# Nanobody variants against a Rhizobium RelE/StbE toxin

The target was a type II toxin-antitoxin system mRNA interferase toxin of the RelE/StbE family, from an unclassified Rhizobium.

Target sequence: MKVVWSTTARHDLVHIRAYIARFHPQAARKVGSHIVEAVDSISRHPELGTRTRLVDVRRLVVPGGPYVIYYRLAATSIEVLEVFDGRRAAPRTIGPEDEV

Starting nanobody, numbered sequentially along the chain: EVQLVESGGGLVEAGGSLRLSCVASGLTFDTPVLAWFRQVPGQEREFVSHIFLERGETYYADSVKGRFTISRDNAKNAMYLQMNELKPDDTAVYYCAADTFDFDGNNPDGGYDFWGQGTQVTVSS

The two are predicted to dock like this:
């Protein structure tokens, strides 16, 4: 399926990498790559993420890391809505009562 | 071909000032973050400062905050580091770096992939 990165998700990934790179530039690249690989997996298997109460929005915890991806599943595409460190933040697109 | 070229390094007495420049050429990607790092031989590269393209947000390492100022001129594809109140501990090779993450190419394989060759800053006591 086609992947679309929302403005919010683009900003999220840039800031995640920049934050980590302040301490360890190579770790920032690895984290970025893991998030991208997870999105690529979603593009091949759009149902990988856990359903939320919003019928077209799903959540995926990135394997091996603390990052969480929220995405919208459309007919021919997925839209990455946000990416964040699940230990430090909560989703901004969806509230806790909207999770399944 | 992407190239980053630093200039403005040199020898300066403690308490003095220097202004570093980094000029980028050949960038065909968005450059959402530009940064300065420094390295003393035998040590890992140390973060100095970065500046975001969006809103021009800046961040500084604690060791340089209040003394160094990062800026960028997007029309000239250039970045600067104004270094004031220099100390002997600021002696290092200074590198500029660019995060060229490409969302439009569906290849968001980024990070600081492009680095300059460095410019030496030496602060004498």
């Amino acid at each position: 399926m086609k992947v679309v990165w929302s403005t919010t998700a683009r900003h999220d990934l840039v800031h995640i990498r920049a934050y980590i790179a302040r301490f360890h530039p190579q770790a920032a690249r690895k984290v970025g790559s893991h998030i991208v690989e997870a999105v690529d997996s979603i593009s091949r298997h759009p149902e990988l993420g856990t359903r939320t109460r919003l019928v077209d929005v799903r959540r995926l915890v990135v394997p091996g890391g603390p990052y969480v991806i929220y995405y919208r599943l459309a007919a021919t595409s997925i839209e990455v809505l946000e990416v964040f460190d699940g230990r430090r933040a909560a989703p901004r697109t969806i509230g806790p009562e909207d999770e399944v | 071909e992407v190239q980053l070229v630093e200039s403005g390094g040199g020898l300066v007495e403690a308490g003095g000032s220097l202004r570093l420049s980094c000029v980028a050429s050949g960038l065909t990607f968005d450059t959402p973050v530009l940064a300065w790092f420094r390295q003393v031989p035998g040590q890992e590269r140390e973060f100095v400062s970065h500046i975001f393209l969006e809103r021009g947000e800046t961040y500084y390492a604690d060791s340089v905050k209040g003394r160094f100022t990062i800026s960028r001129d997007n029309a000239k594809n250039a970045m600067y580091l104004q270094m004031n109140e220099l100390k002997p501990d600021d002696t290092a090779v200074y590198y500029c770096a660019a995060d060229t993450f490409d969302f439009d190419g569906n290849n968001p394989d980024g990070g600081y992939d492009f680095w300059g060759q460095g410019t030496q800053v030496t602060v004498s006591s």

All structures and changes in binding described here came from computation, and none was measured.

1. The first mutant, D109F/G111L, made two replacements in CDR3 of the starting design, which served as the initial template. D109 had only grazed target S33, and G111 had only grazed target R17. Carrying both, the binder was predicted to attach more firmly. F109 now rested on target S33, while L111 lay against target R17, A21, A28 and R29 and made a backbone hydrogen bond to R29. Binder F101 and F103 picked up target V36 and V14 respectively, although binder F37 lost target P25. The added nonpolar bulk probably covered helical surface that had been poorly filled, but the credit could not be divided between the replacements. This mutant became the template.

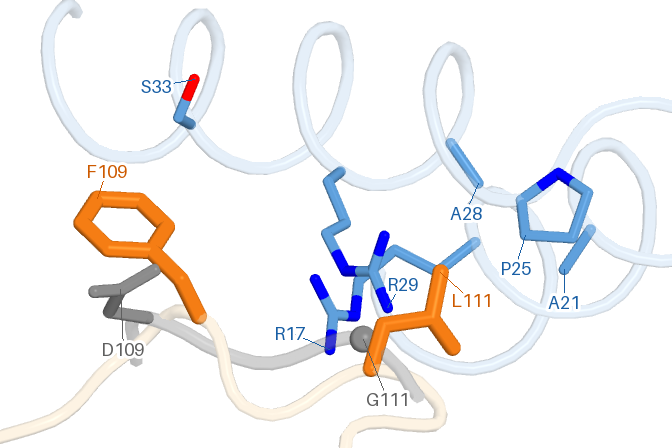
The D109F/G111L replacements, with old side chains in gray, new ones in orange, and target R17, A21, P25, A28, R29 and S33 in blue. Here and below, any dashes link polar atoms that lie close in one sampled model; a bond that most other predictions lack is treated as absent in the text.

2. V33L lengthened a CDR1 side chain that was in marginal contact with target V14 and A18. With it included, the binder was expected to underperform the template. L33 did settle on target A18, but binder Y112 came off target A21, and binder D113 lost its salt bridge to target R29. The extra length may have propped the two surfaces apart at the expense of CDR3. V33 was retained.

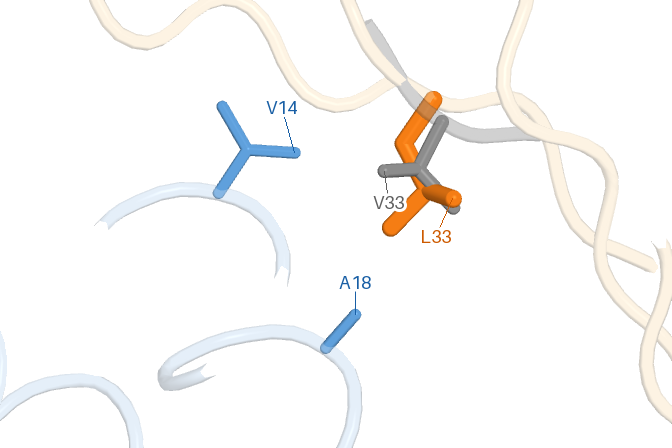
V33L shown with target V14 and A18.

3. D99V removed a CDR3 carboxylate that formed a salt bridge with target R17. Carrying it, the binder was impaired in predicted binding relative to the template. V99 packed against the arginine, whose charge was now paired with binder D113. Binder F101 traded target V36 for V14, and binder F109 and L111 lost target S33 and A28 respectively. Valine apparently offered too little surface to repay the loss of the original ion pair, and the template was unchanged.

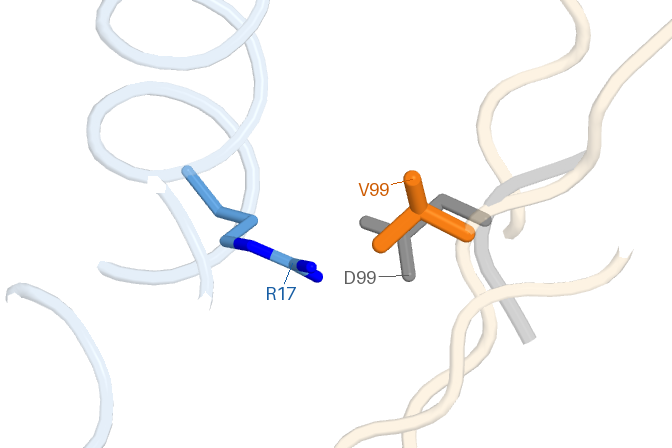
D99V shown with target R17.

4. Y59W enlarged a CDR2 ring that lay against target R22. In terms of binding, the replacement presumably left the binder on par with the template. W59 leaned on the same arginine and found no additional partner. Either ring seemed to provide an adequate flat surface for that side chain, so the tyrosine stayed.

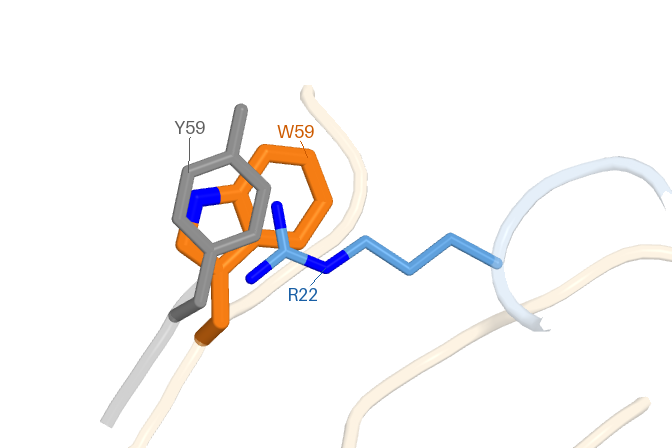
Y59W shown with target R22.

5. F101E put a charge in place of a CDR3 phenylalanine that sat on target L13, R17 and V36. This variant was likely to bind far less avidly than the template. E101 turned toward target R10 and V14 and formed a salt bridge with R10, while binder F103 lost target W5 and binder L111 lost its packing on target R29. An ion pair at the surface was evidently a poor exchange for a nonpolar side chain beside a largely hydrophobic patch. The mutant was discarded.

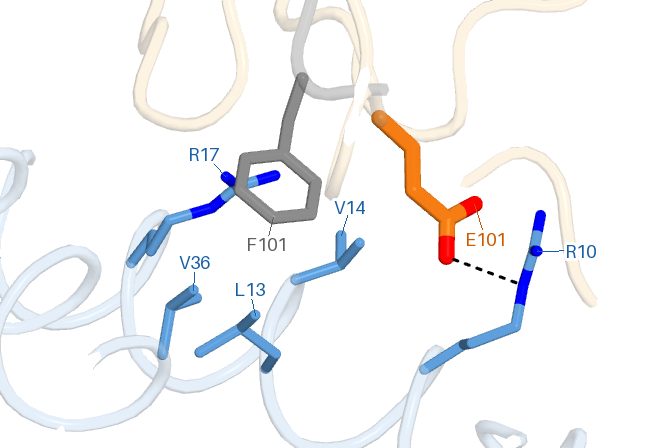
F101E shown with target R10, L13, V14, R17 and V36.

6. D104S trimmed a CDR3 aspartate that was only just within reach of target R10. Carrying it, the binder was predicted to attach about as firmly as the template. S104 made no persistent contact with the target. The aspartate had probably contributed little, a reminder that an acid near an arginine need not form a useful salt bridge. D104 remained in place.

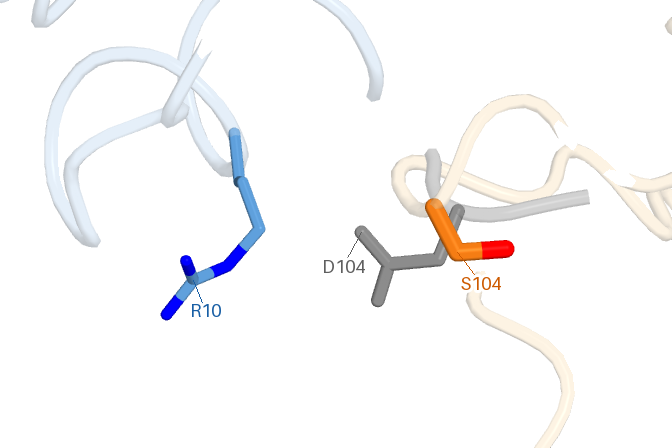
D104S shown with target R10.

7. F101I exchanged the ring lying on target L13, R17 and V36 for a branched aliphatic side chain. With this replacement, the binder was expected to track the template closely. I101 kept only the contact with target R17, while binder P108 moved onto target V36. Aromaticity therefore seemed dispensable so long as the position stayed hydrophobic, with the proline perhaps covering some of the vacated surface. With nothing gained, F101 was kept.

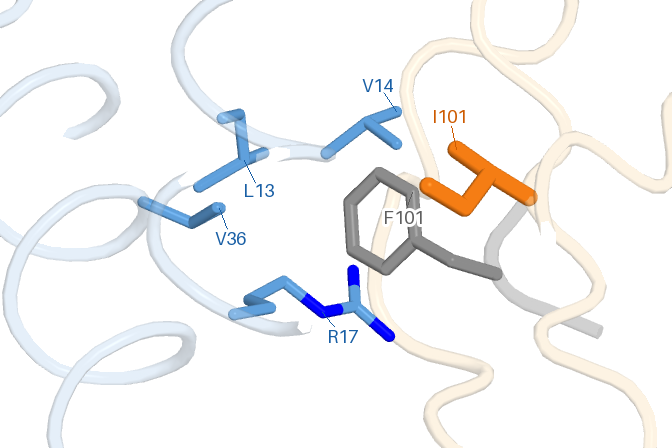
F101I shown with target L13, V14, R17 and V36.

8. F101G removed that same side chain altogether from target L13, R17 and V36. Carrying it, the binder was severely impaired in computed binding relative to the template. G101 scarcely reached target R17, and no new contacts made up the difference. Given that isoleucine had been tolerated, the likely problem was the total absence of nonpolar bulk, possibly compounded by the freedom that glycine gives a loop. The template stood.

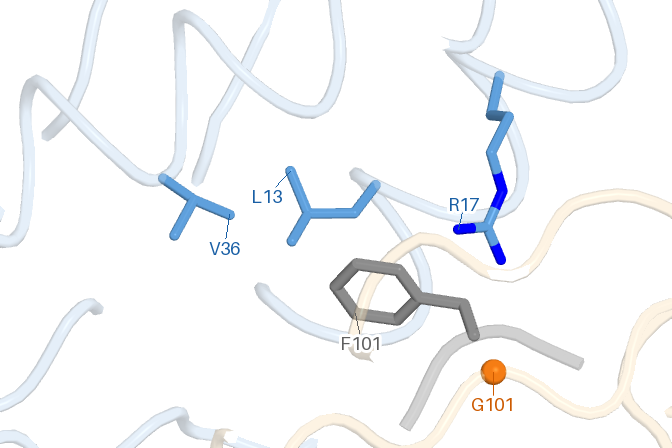
F101G shown with target L13, R17 and V36.

9. D99F placed an aromatic ring where the CDR3 aspartate had been salt-bridged to target R17. In terms of binding, this presumably made the binder superior to the template. The pose shifted, with F99 lying across target R17 and A21. Binder T100 gained a backbone hydrogen bond to target R17, and framework F37 regained target P25. As with valine, binder F101 traded target V36 for V14, and binder F109 and L111 lost target S33 and A28, so those changes could hardly explain the different outcomes. More plausibly, the ring was large enough to cover both the arginine and the alanine one helical turn away. This mutant became the template.

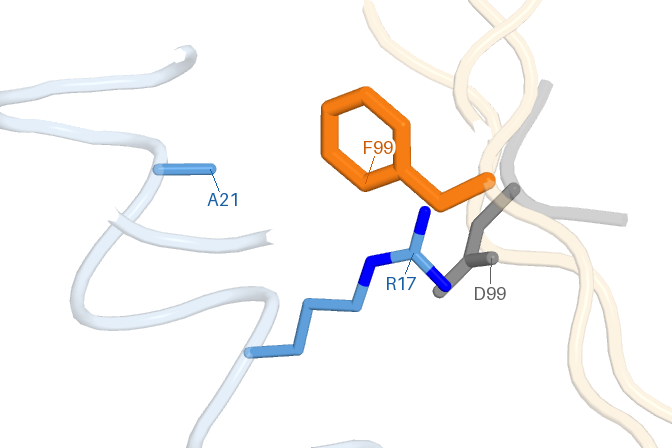
D99F shown with target R17 and A21.

10. L111Y replaced the CDR3 leucine, which in the new pose nestled against target R17, R29 and G32. This variant was likely to bind much less avidly than the template. Y111 lay on target G32 and S33, away from both arginines. The backbone hydrogen bonds from binder T100 and Y112 to target R17 disappeared, as did the packing of binder D113 on target R29. The long, rigid ring probably could not fit where leucine had, and displaced the neighboring loop. L111 was retained.

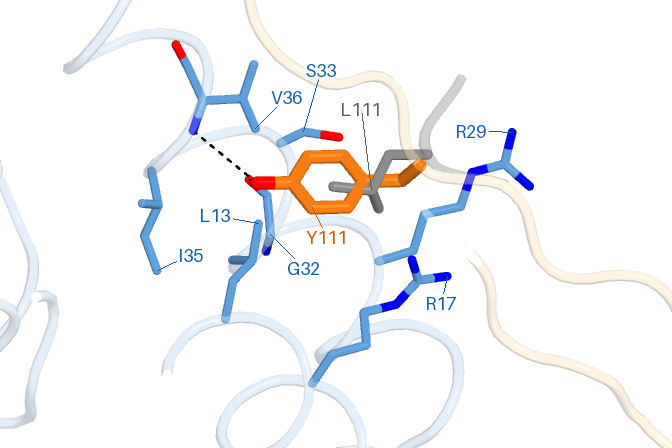
L111Y shown with target L13, R17, R29, G32, S33, I35 and V36.

11. F52I reduced the size of a CDR2 residue that covered target V14, H15 and A18. Carrying it, the binder was predicted to attach more firmly than the template. I52 kept target H15 and A18 and gave up V14, and the gains appeared in CDR3. Binder F99 reached target P25, binder G105 made a backbone hydrogen bond to target R10, and binder N106 hydrogen-bonded to the backbone of target W5. A smaller side chain may have let the nanobody seat more closely on the helix, bringing the loop up to the target's N-terminal strand. The mutant was adopted as the template.

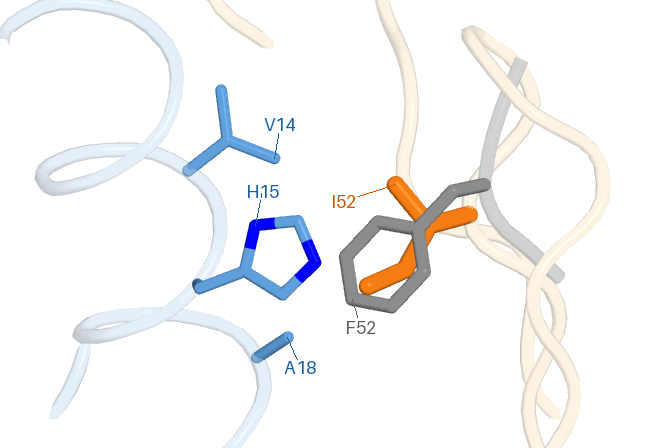
F52I shown with target V14, H15 and A18.

12. I52W/P108A changed the CDR2 isoleucine that touched target H15 and A18, along with a CDR3 proline that packed against target W5, L13 and V36. With both included, the binder was expected to fall far short of the template. W52 lay on target H11 and V14 instead, and A108 only brushed target W5 and V36. Binder E57 lost its hydrogen bond to target H15, and binder N106 lost both its hydrogen bond and its packing with target W5, which binder F103 now contacted. Crowding at 52 or lost packing and rigidity at 108 could each have been responsible, and this mutant alone could not separate them. Neither replacement was kept.

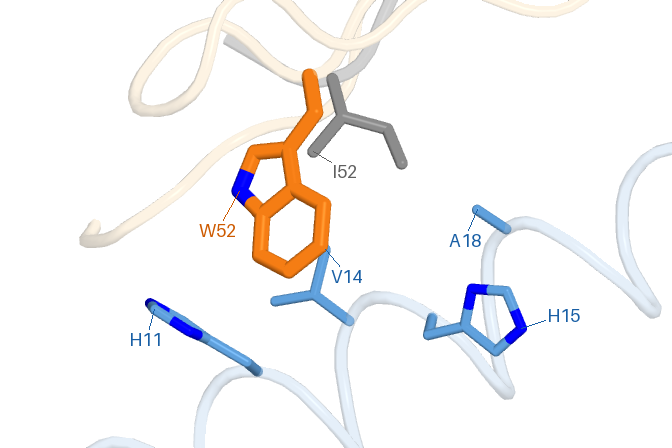
The I52W replacement shown with target H11, V14, H15 and A18.

13. L111I moved the branch point of the CDR3 side chain that met target R17, R29 and G32. Carrying it, the binder was impaired in modelled binding relative to the template. I111 held on to target R29 and G32 and added S33, but no longer touched R17. Tyrosine had drifted the same way, which suggested that the shape of leucine, branching farther from the backbone, suited the space between the arginines. Leucine stayed.

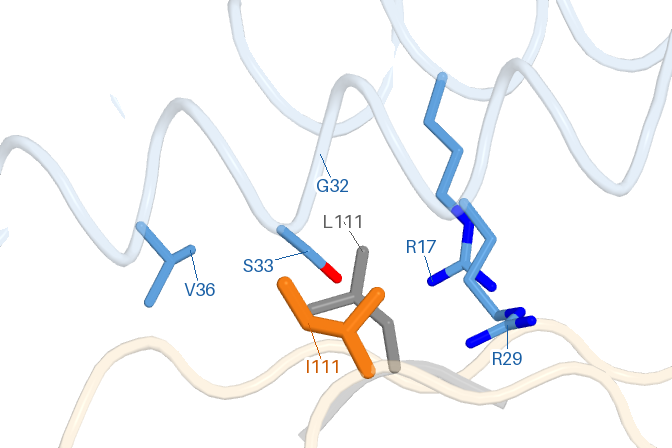
L111I shown with target R17, R29, G32, S33 and V36.

14. F99E/T100D introduced adjacent acids into CDR3, where F99 had covered target R17, A21 and P25 and T100 had made a backbone hydrogen bond to R17. In terms of binding, the pair presumably made the binder greatly inferior to the template. E99 formed a salt bridge with target R17, D100 found no stable partner, and the pose shifted. Binder D104 paired with target R10 and binder F103 gained target W5 and L13, but binder I52 left target A18, and the hydrogen bonds from binder G105 and N106 to target R10 and W5 broke. The new ion pairs seemingly could not replace the lost packing and backbone contacts, though neither replacement could be blamed individually. The mutant was set aside.

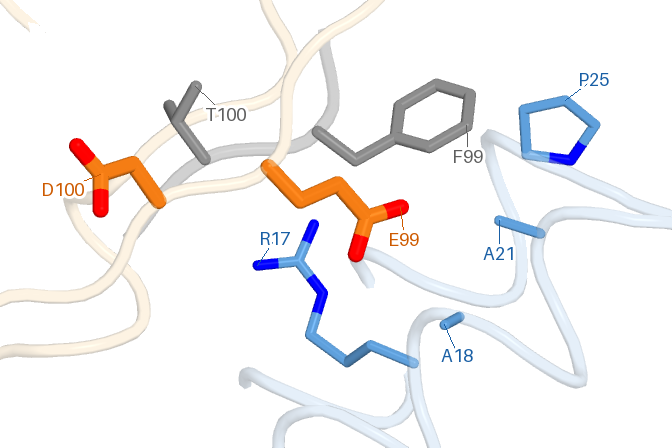
F99E/T100D shown with target R17, A18, A21 and P25.

15. F101V shortened the CDR3 residue that by now rested on target L13, V14 and R17. This variant was likely to bind about as well as the template. V101 only skimmed target L13 and R17, and binder F99 lost its contact with R17, so the contacts did not explain the tolerance. Taken with the earlier mutants, the result suggested that modest hydrophobic bulk sufficed here, whereas glutamate and glycine did not. F101 remained.

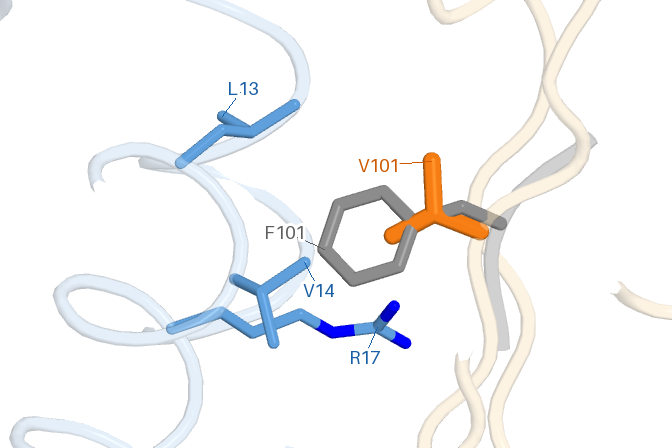
F101V shown with target L13, V14 and R17.

16. H50D put an acid in place of a CDR2 histidine that lay against target A18 and R22. Carrying it, the binder was predicted to attach less firmly than the template. D50 formed a salt bridge with target R22 but gave up the ring's packing, and binder N106 lost target S6 while binder T31 gained target V14. The cost of stripping water from a carboxylate, together with the uncovered alanine, probably outweighed the ion pair. H50 was retained.

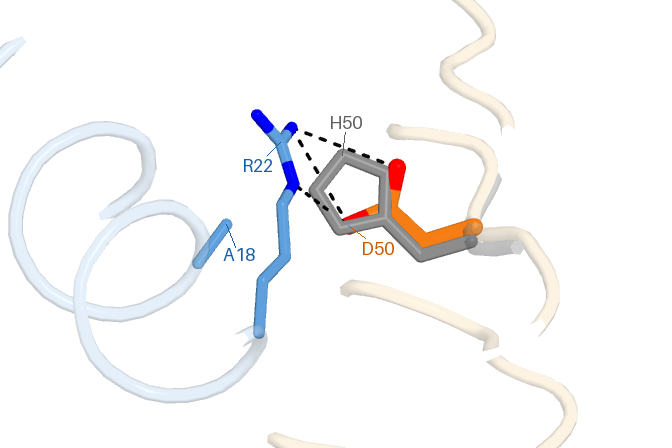
H50D shown with target A18 and R22.

17. R55G removed a CDR2 side chain that leaned on target H11. With it included, the binder was expected to underperform the template. G55 had no lasting contact with the target, and the rest of the interface was essentially unchanged. The arginine's packing on the histidine thus appeared useful, although glycine may also have loosened the loop. R55 was kept.

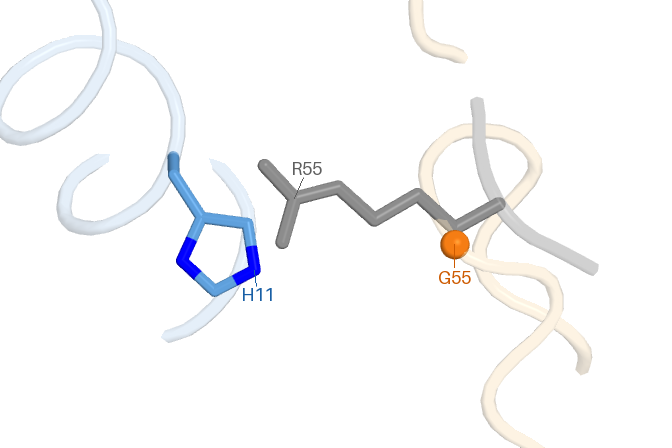
R55G shown with target H11.

18. I52W, on its own, enlarged the CDR2 residue in contact with target H15 and A18. Carrying it, the binder was greatly impaired in predicted binding relative to the template. W52 touched only target H11, binder E57 again lost its hydrogen bond to target H15, and binder F99 came off target R17. Tryptophan was therefore enough to cause a large predicted loss without P108A, whose own effect remained unknown. The ranking of isoleucine above phenylalanine, and tryptophan well below isoleucine, pointed to limited room against this helix. I52 stayed.

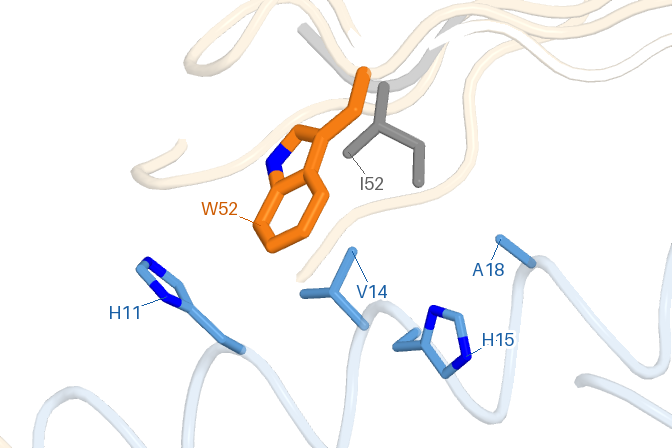
I52W shown with target H11, V14, H15 and A18.

The best design overall was mutant 11, which carried F52I/D99F/D109F/G111L. It was predicted to bind far better than the starting nanobody, and its interface was modelled with confidence.

Final sequence: EVQLVESGGGLVEAGGSLRLSCVASGLTFDTPVLAWFRQVPGQEREFVSHIILERGETYYADSVKGRFTISRDNAKNAMYLQMNELKPDDTAVYYCAAFTFDFDGNNPFGLYDFWGQGTQVTVSS

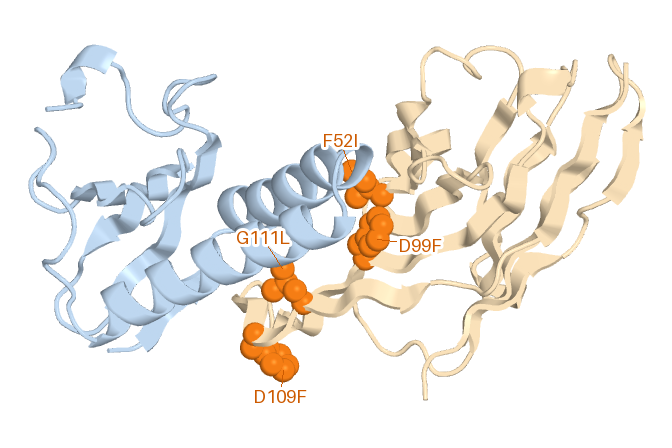
The final complex, with the target in pale blue, the binder in pale orange, and side chains that differ from the start as orange spheres.

The predictions favored a binder that covered the target's helical face with nonpolar side chains of the right size. In CDR3, that meant phenylalanine at 99 over target R17, A21 and P25, leucine at 111 against target R17, R29 and G32, and a hydrophobic residue at 101, where phenylalanine, isoleucine and valine all served. F109 was carried along but had no contact in the final model, so its value was unproven. Around target A18, the preference was for compact side chains, isoleucine at binder 52 and valine at 33. Binder H50 and a tyrosine or tryptophan at 59 packed on target R22, and binder R55 on target H11.

Polar contacts completed the modelled interface. The binder's backbone at T100 and Y112 held target R17, its N106 and N107 hydrogen-bonded to the target's N-terminal strand, and its D113 paired with target R17 and R29. Despite the many arginines on this face, the predictions disfavored every mutant that traded a packing ring for an acid, at binder 50, 101 or 99 (the last together with T100D), even though each formed a salt bridge. They also argued against glycine at 55 or 101, valine at 99, isoleucine or tyrosine at 111, and extra bulk at 33 or 52.